The target is the phage tail assembly chaperone protein, TAC, from Kaistia soli.

Target sequence: MELSNLRVNLVNIEQGAWVNKIPGLGDMALKVRGFGNADYERVSSELVAALPLAARGDEKESNRIATTLLVETVLLDWSGLTADAKPVPFSKEKAFELLSDPAYRDLANGVSWAAQRVARIFDDSIEADAKN

Starting minibinder sequence: DSRQYLYIYRDEDGVYLLLVAEEDGERAVFIREYSRDEVFGIQSFIGIYGKAGAENLTKEEFEEKVREYV

Predicted complex (target, then binder):
């Protein structure tokens, strides 16, 4: 194991960066913070602590918490999303709508994949390519 | 008082999760399995419930833990 391969980009984790070439999302790019960012850690702890014991691990409750975490603490922006050939601008409200819908599970998987990937990006050229 | 612990087993087919949560003398146990491509489900469940403690197990160790709690 090469030591540099153990390294993560803490700035990307906490502040976010653009990620492209996301499986299932074609030409889309996502701006995401990494999993384990300070807000993710705080909000997930708060949401779990608010659950009764019998509801922890429940599928519907777990999906609700997971979606809330992605929208509130991970997903910052997107590019390359269209509906009827018109851009769909990013908003937290639209992100929650799409990430809550099982028909758009490729988006939820893509956001999660990007949030894992962003911690290992050290090249600013990806951010420049993802803008506009 | 409360505690929460996550046991994880991975193979070529999937990711298998055993969550044990205890609070005030009561216990709840949850088993989940995901296909390897269910990145959202896997990452979310581990990220949400694995903070207080998580452990990667072999298949035999995982099956023993399931028998212990289920």
């Amino acid at each position: 194991m090469e030591l540099s391969n153990l390294r993560v980009n803490l700035v990307n984790i906490e502040q976010g960066a653009w990620v492209n070439k996301i499986p299932g999302l074609g030409d889309m790019a996502l701006k995401v913070r990494g999993f384990g960012n300070a807000d993710y850690e705080r909000v997930s702890s708060e949401l779990v602590a608010a659950l009764p014991l019998a509801a922890r691990g429940d599928e519907k409750e777990s999906n609700r918490i997971a979606t809330t975490l992605l929208v509130e603490t991970v997903l910052l922006d997107w590019s390359g999303l269209t509906a009827d050939a018109k851009p769909v601008p990013f908003s937290k409200e639209k992100a929650f709508e799409l990430l809550s819908d099982p028909a758009y599970r490729d988006l939820a998987n893509g956001v999660s994949w990007a949030a894992q990937r962003v911690a290992r990006i050290f090249d600013d050229s990806i951010e420049a390519d993802a803008k506009n | 008082d409360s505690r929460q612990y996550l046991y994880i087993y991975r193979d070529e087919d999937g990711v298998y999760l055993l969550l044990v949560a205890e609070e005030d003398g009561e216990r709840a146990v949850f088993i989940r399995e995901y296909s390897r491509d269910e990145v959202f489900g896997i990452q979310s469940f581990i990220g949400i419930y694995g903070k207080a403690g998580a452990e990667n197990l072999t298949k035999e160790e995982f099956e023993e833990k399931v028998r212990e709690y289920v």

All structures and effects on binding here are computed, not measured, and reflect how a structure prediction model judges the interface.

## Round 1: G47P

Proline replaces G47, a residue in the binder's first helix that only grazes target Y40. This is predicted to weaken binding, so the starting design remains the reference. Proline also grazes Y40, while binder Q43 and I48 lose their packing against target Q116 and I65, respectively. Its rigid ring probably distorts the helix.

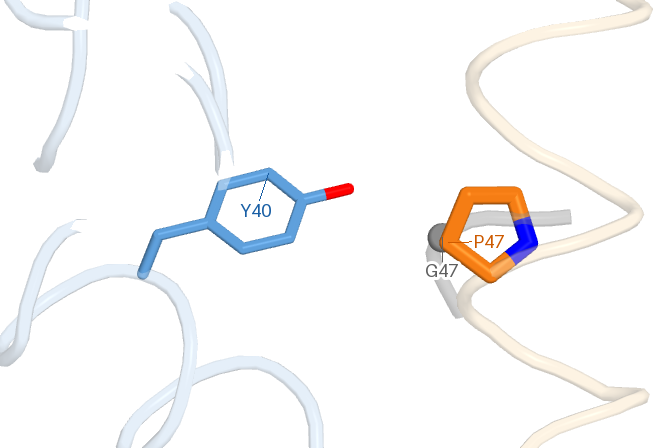
G47P beside target Y40, with the old residue in gray, the new one in orange and target residues in blue. Only one of the repeated predictions is pictured each time, with dashes for its possible hydrogen bonds; the text goes by what most predictions agree on, which may be fewer bonds.

## Round 2: F45I

Binder F45, in the same helix, rests against target G57 and becomes isoleucine. Predicted affinity is about the same, and the reference stands. Isoleucine only brushes target S62, and binder Q43 loses its packing against target Q116. The aromatic ring appears dispensable.

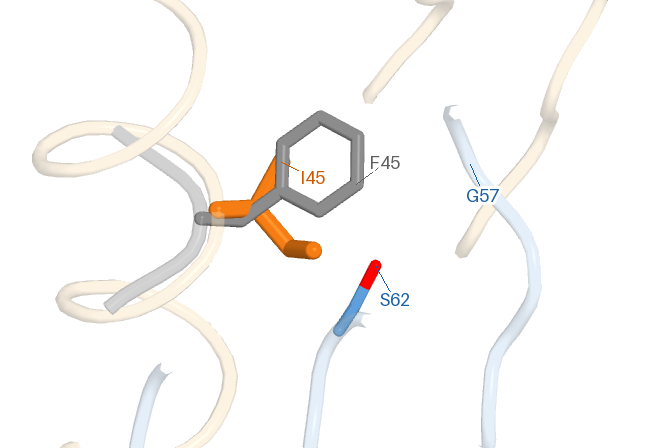
F45I with target G57 and S62.

## Round 3: D37N and V39I

Binder loop residue D37, which skims target N109, becomes asparagine. Nearby helix residue V39, which lies against target S112 and W113 and hydrogen-bonds to N109 through its backbone, becomes isoleucine. The pair is predicted to strengthen binding and becomes the reference. Both positions keep their contacts, while binder Q43 stops packing against target Q116. The contacts do not explain the gain, and this round cannot separate the replacements.

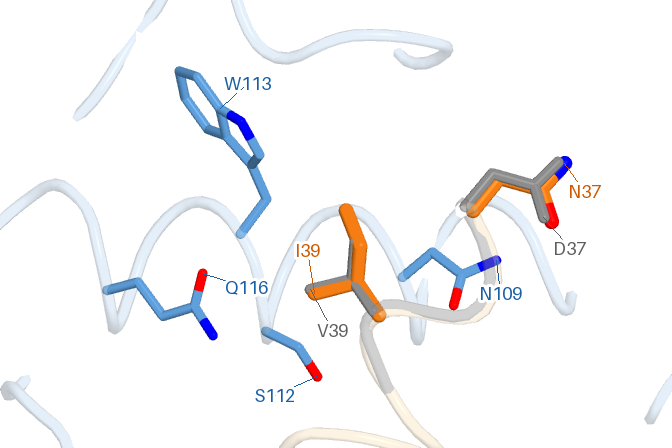
D37N and V39I with target N109, S112, W113 and Q116.

## Round 4: F40T and S44F

In the binder helix, F40 becomes threonine and S44 becomes phenylalanine. F40 nestles among target A66, L70, A108 and N109, and S44 meets A66. The variant ranks far lower and is dropped. Threonine hydrogen-bonds to target N109, S112 and the A108 backbone, and the new phenylalanine covers target S62, I65, A66 and L69. Binder I48 loses target I65 and A66, and binder Y49 loses S62. Removing one ring may leave a nonpolar hollow unfilled, while adding the other may crowd its neighbors.

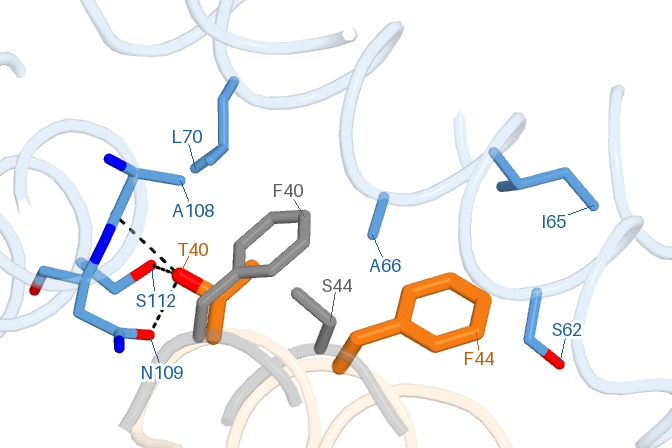
F40T and S44F with target S62, I65, A66, L70, A108, N109 and S112.

## Round 5: S44V

Binder S44, set against target A66, now changes alone to valine. Predicted affinity is much lower, so serine stays. Valine still meets A66, but binder I48 loses that residue, Y49 loses its packing against target S62, and K51 loses its bond to the target E41 backbone. New contacts elsewhere, including with target R56, do not compensate. As with phenylalanine, a bulkier side chain here seems to disturb how the helix sits.

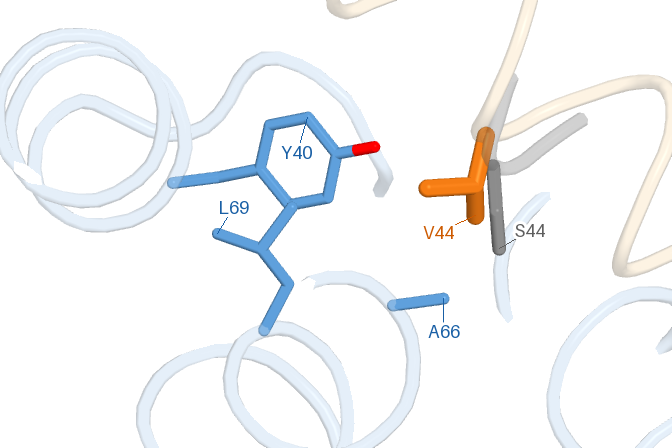
S44V with target Y40, A66 and L69.

## Round 6: Y49F

Binder helix residue Y49 contacts target V48, R56, G57 and S62, hydrogen-bonding to S62 and the G57 backbone. Its replacement by phenylalanine is computed to be unfavorable and is not kept. The ring still reaches V48, R56 and S62, but the hydrogen bonds and the G57 contact disappear. The hydroxyl likely helps hold the binder against this target loop and the adjoining helix.

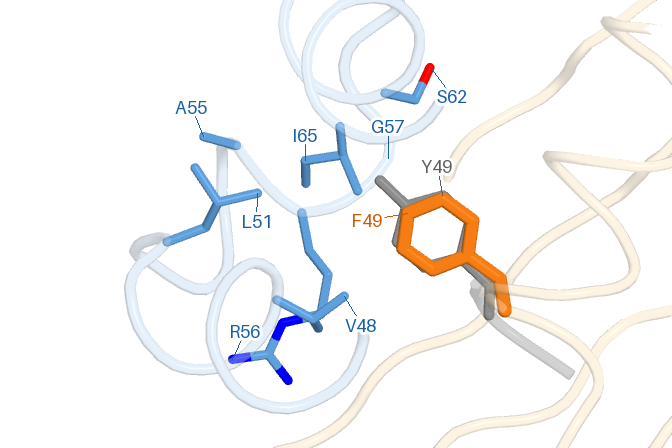
Y49F among target residues including V48, R56, G57 and S62.

## Round 7: E26L and F40L

Leucine replaces both E26, on the binder's third strand at the fringe of target L53, and F40, which sits among target A66, L70, A108 and N109. The design is predicted to bind far worse and is discarded. It cannot be placed reliably on the target, so its contacts are unknown. Losing the well-packed ring is a plausible cause, but E26L may contribute.

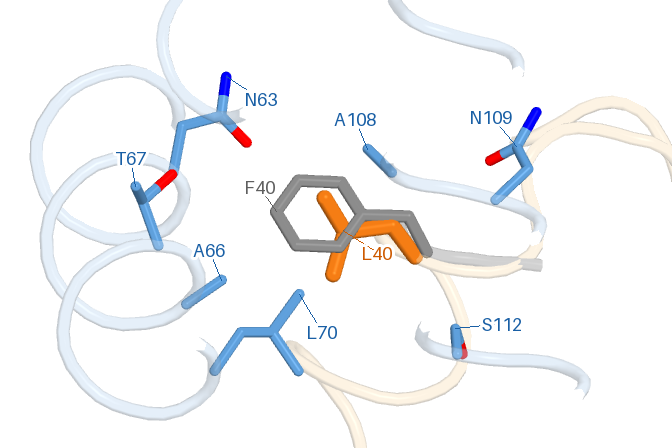
F40L among target residues including A66, L70, A108 and N109.

## Round 8: E26A

Binder E26, with its glancing contact to target L53, is shortened to alanine. The ranking hardly moves, and the reference keeps glutamate. Alanine touches L53 just as lightly. This points toward F40L as the problem in round 7, although tolerating alanine does not imply tolerating leucine.

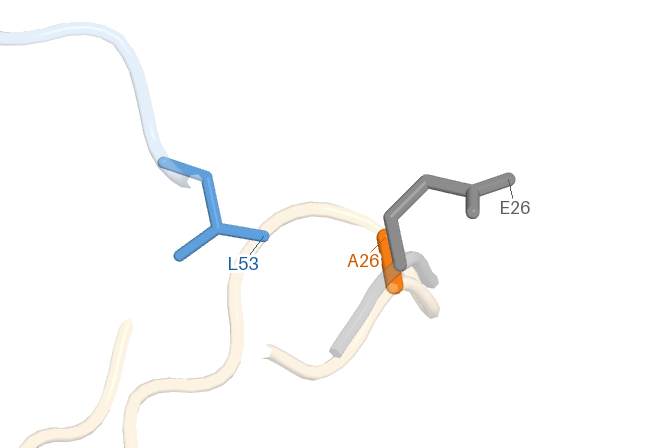
E26A beside target L53.

## Round 9: E38D

In the loop before the binder helix, E38 makes only faint contact with target N109. Replacing it with aspartate is predicted to strengthen binding, and this design becomes the reference. D38 forms a salt bridge with target R105. The charge is unchanged, so the shorter side chain probably places it better.

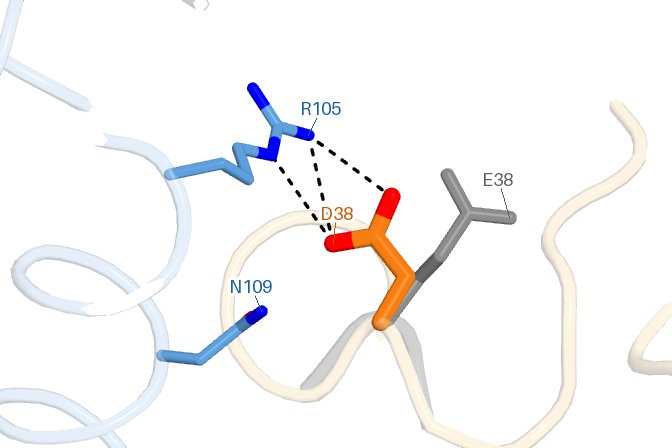
E38D with target R105 and N109.

## Round 10: A21R and R32K

A21, on the binder's second strand and just within reach of target L53 and R56, becomes arginine. R32, on the third strand, bonds to the target G57 backbone and leans on E59; it becomes lysine. Together they are computed to be strongly unfavorable, and neither is kept. R21 presses against L53 and R56, bringing positive charges together. K32 gains a salt bridge with E59 but loses the backbone bond. Repulsion, the missing bond or both could be responsible.

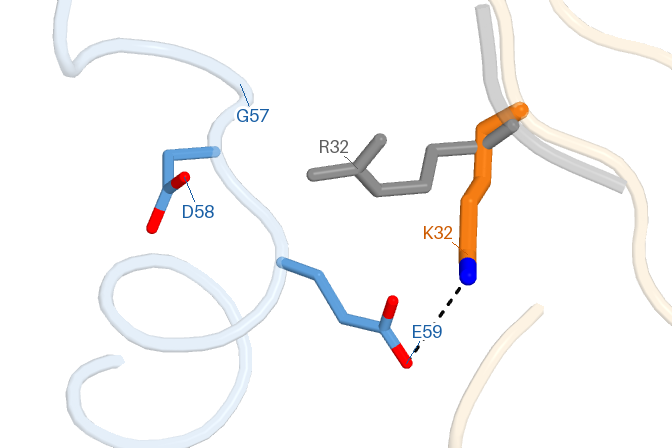
R32K with target G57, D58 and E59.

## Round 11: K51Y

Tyrosine replaces binder loop residue K51, which lies along target E41, forming a salt bridge with it and bonding to its backbone. Predicted affinity is lower, and lysine stays. Tyrosine gives up these contacts and merely skims target S45. A neutral ring appears to suit this acidic spot less than a flexible, positive side chain.

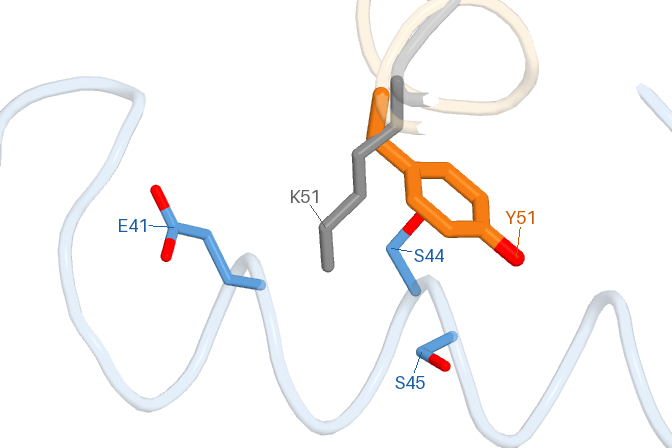
K51Y with target E41, S44 and S45.

## Round 12: F45Y

Binder F45, against target G57, gains a hydroxyl as tyrosine. The design is predicted to bind about as well, leaving the reference unchanged. The ring now meets target S62, binder Y49 moves its bond from the target G57 backbone to that of R56, and binder R32 pairs with target E59. As isoleucine also suggests, position 45 seems accommodating.

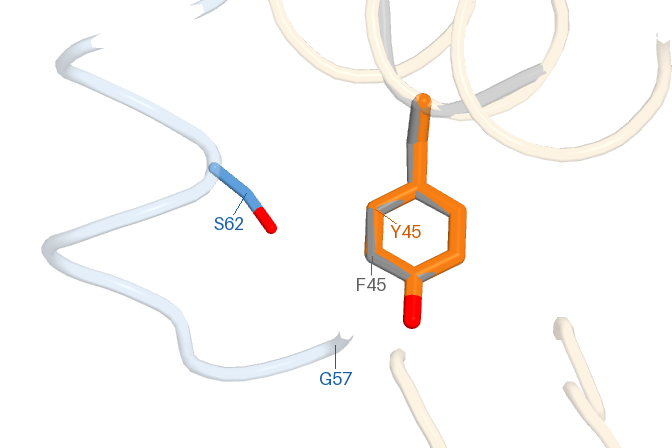
F45Y with target G57 and S62.

## Round 13: Q4L

Q4, on the binder's first strand, hydrogen-bonds to target R56 in the reference and becomes leucine. The variant ranks higher and is carried forward. Leucine only grazes target V48 and R56, but binder F30, I39 and Q43 gain packing against target A54, N109 and Q116, respectively. Binder F45 loses target G57, and Y49 loses its hydrogen bonds to G57 and S62. The benefit may come from a resettled interface more than from leucine's own contacts.

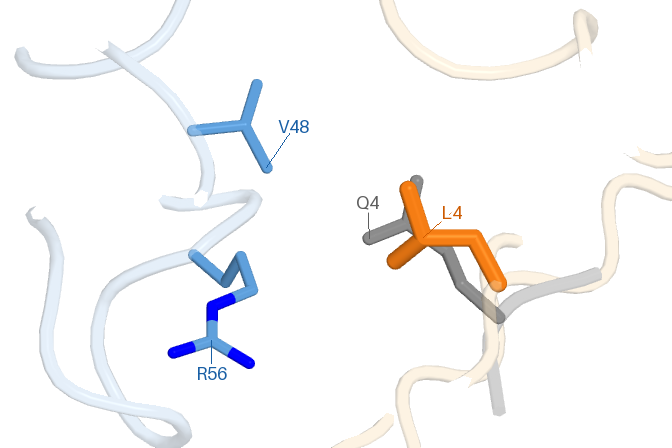
Q4L with target V48 and R56.

## Round 14: L17F

Phenylalanine replaces L17, which sits on the binder's second strand without any consistent target contact. Predicted affinity is higher, making this the reference. F17 also stays clear of the target, yet binder Y49 regains its hydrogen bond to target S62. The larger side chain may support the binding face from within, though the contacts cannot establish that.

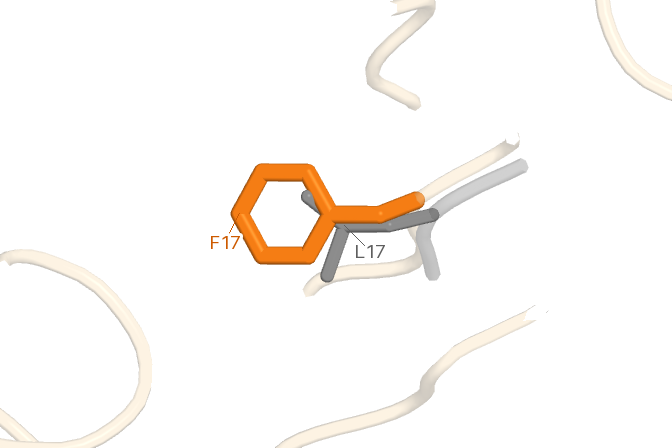
L17F, with no target residue near enough to draw.

## Round 15: I48N

Binder helix residue I48, which covers target I65, A66 and L69, becomes asparagine. This is predicted to weaken binding greatly, and isoleucine is retained. No dependable bound arrangement emerges. A polar amide probably gives up water at this hydrophobic patch without finding hydrogen-bond partners in return.

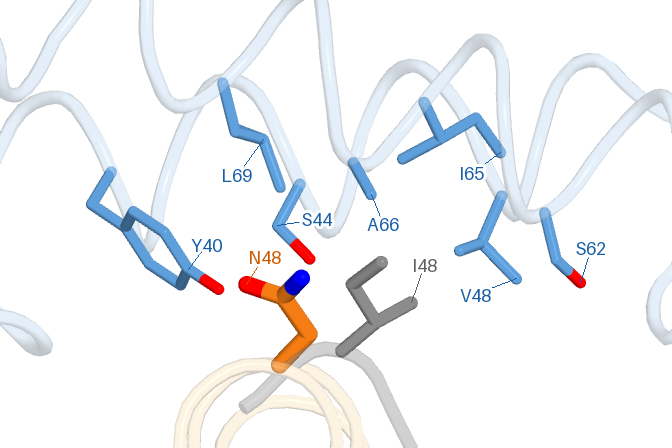
I48N laid onto the reference pose, near target residues including I65, A66 and L69.

## Round 16: I39V

Binder I39, which contacts target N109, S112 and W113, returns to valine. The change is computed to be roughly neutral, and the reference keeps isoleucine. Valine preserves the packing and the backbone bond to N109. The extra methyl group seems to matter little, hinting that D37N drives the gain in round 3, although the surrounding sequence now differs.

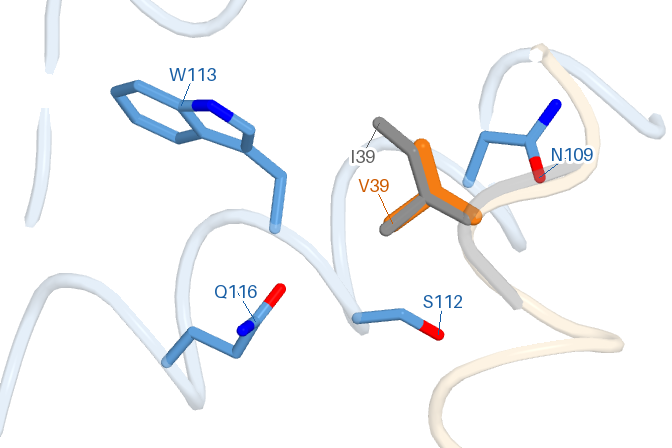
I39V with target N109, S112, W113 and Q116.

## Round 17: F30W

F30, on the binder's third strand, lies along target A54 through D58 and becomes tryptophan. The design ranks far lower and is set aside. Its position on the target is too uncertain to assign contacts. The larger ring system may not fit against a stretch that phenylalanine already follows closely.

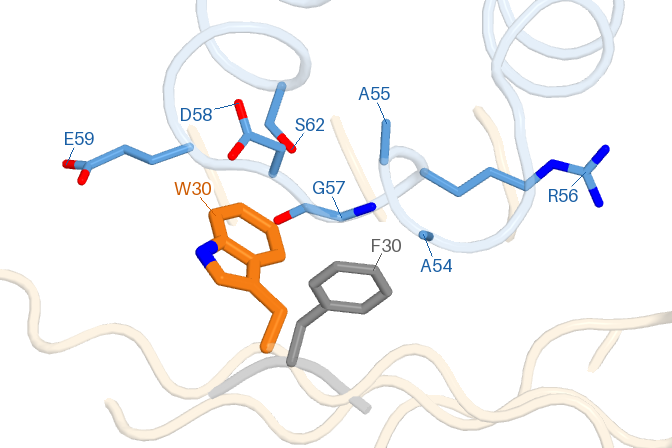
F30W laid onto the reference pose, with target A54 through E59 and S62.

## Round 18: E26D and I39V

Binder E26, at the edge of target L53, becomes aspartate, while I39, against target N109, S112 and W113, becomes valine. Predicted affinity is much lower, and the reference stands. The complex is not modelled reliably, so contacts offer no explanation. Since I39V alone is neutral, suspicion falls on E26D or the combination. Aspartate generally suits strands poorly, which might matter where alanine is tolerated.

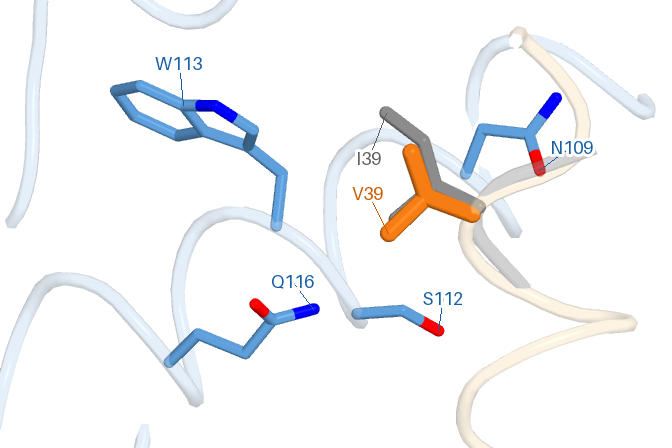
I39V with target N109, S112, W113 and Q116.

## Round 19: K51R

Arginine replaces binder K51, which forms a salt bridge with target E41 and hydrogen-bonds to its backbone and to target S44 and S45. Predicted binding is essentially unchanged, and lysine stays. Arginine rests against S45 without those polar contacts. Given the tyrosine result, positive charge near E41 may matter more than any particular bond.

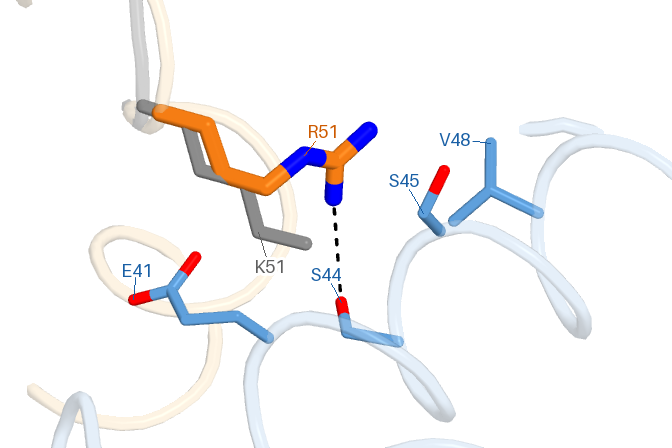
K51R with target E41, S44, S45 and V48.

## The resulting design

The best design is the reference from round 14, carrying Q4L, L17F, D37N, E38D and V39I. It is predicted to bind far better than the start, and its interface is modelled with confidence.

Final sequence: DSRLYLYIYRDEDGVYFLLVAEEDGERAVFIREYSRNDIFGIQSFIGIYGKAGAENLTKEEFEEKVREYV

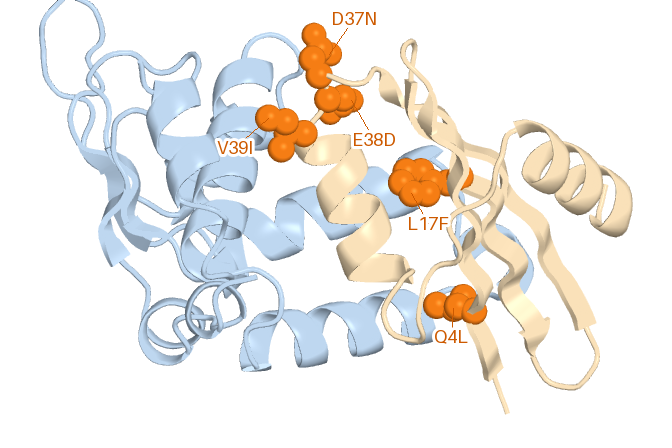
The whole final complex, with the target in pale blue, the binder in pale orange and side chains that differ from the start as orange spheres.

## What the target wants

The predictions favor a binder helix that presents hydrophobic side chains to target I65, A66, L69, L70 and A108. Binder I48 and probably F40 carry this patch, with a small serine between them at 44. Isoleucine or valine at 39 suits target W113, and position 45 accepts phenylalanine, tyrosine or isoleucine. Along target A54 to S62, the favored binder residues are phenylalanine at 30 and tyrosine at 49, with R32 bonding to the target backbone.

Around these contacts, the predictions favor complementary charges: aspartate at binder 38 for target R105, and lysine or arginine at 51 near target E41. Binder E23 pairs with target R56 but is untested. Leucine at 4 and phenylalanine at 17 help despite little or no direct contact.

In the binder, the predictions argue against proline at 47, added bulk at 30 or 44, a polar residue at 48, removing the hydroxyl at 49 and losing the charge at 51. Smaller residues at 40, arginine at 21, lysine at 32 and leucine or aspartate at 26 also warrant caution, though each is tested only alongside another replacement.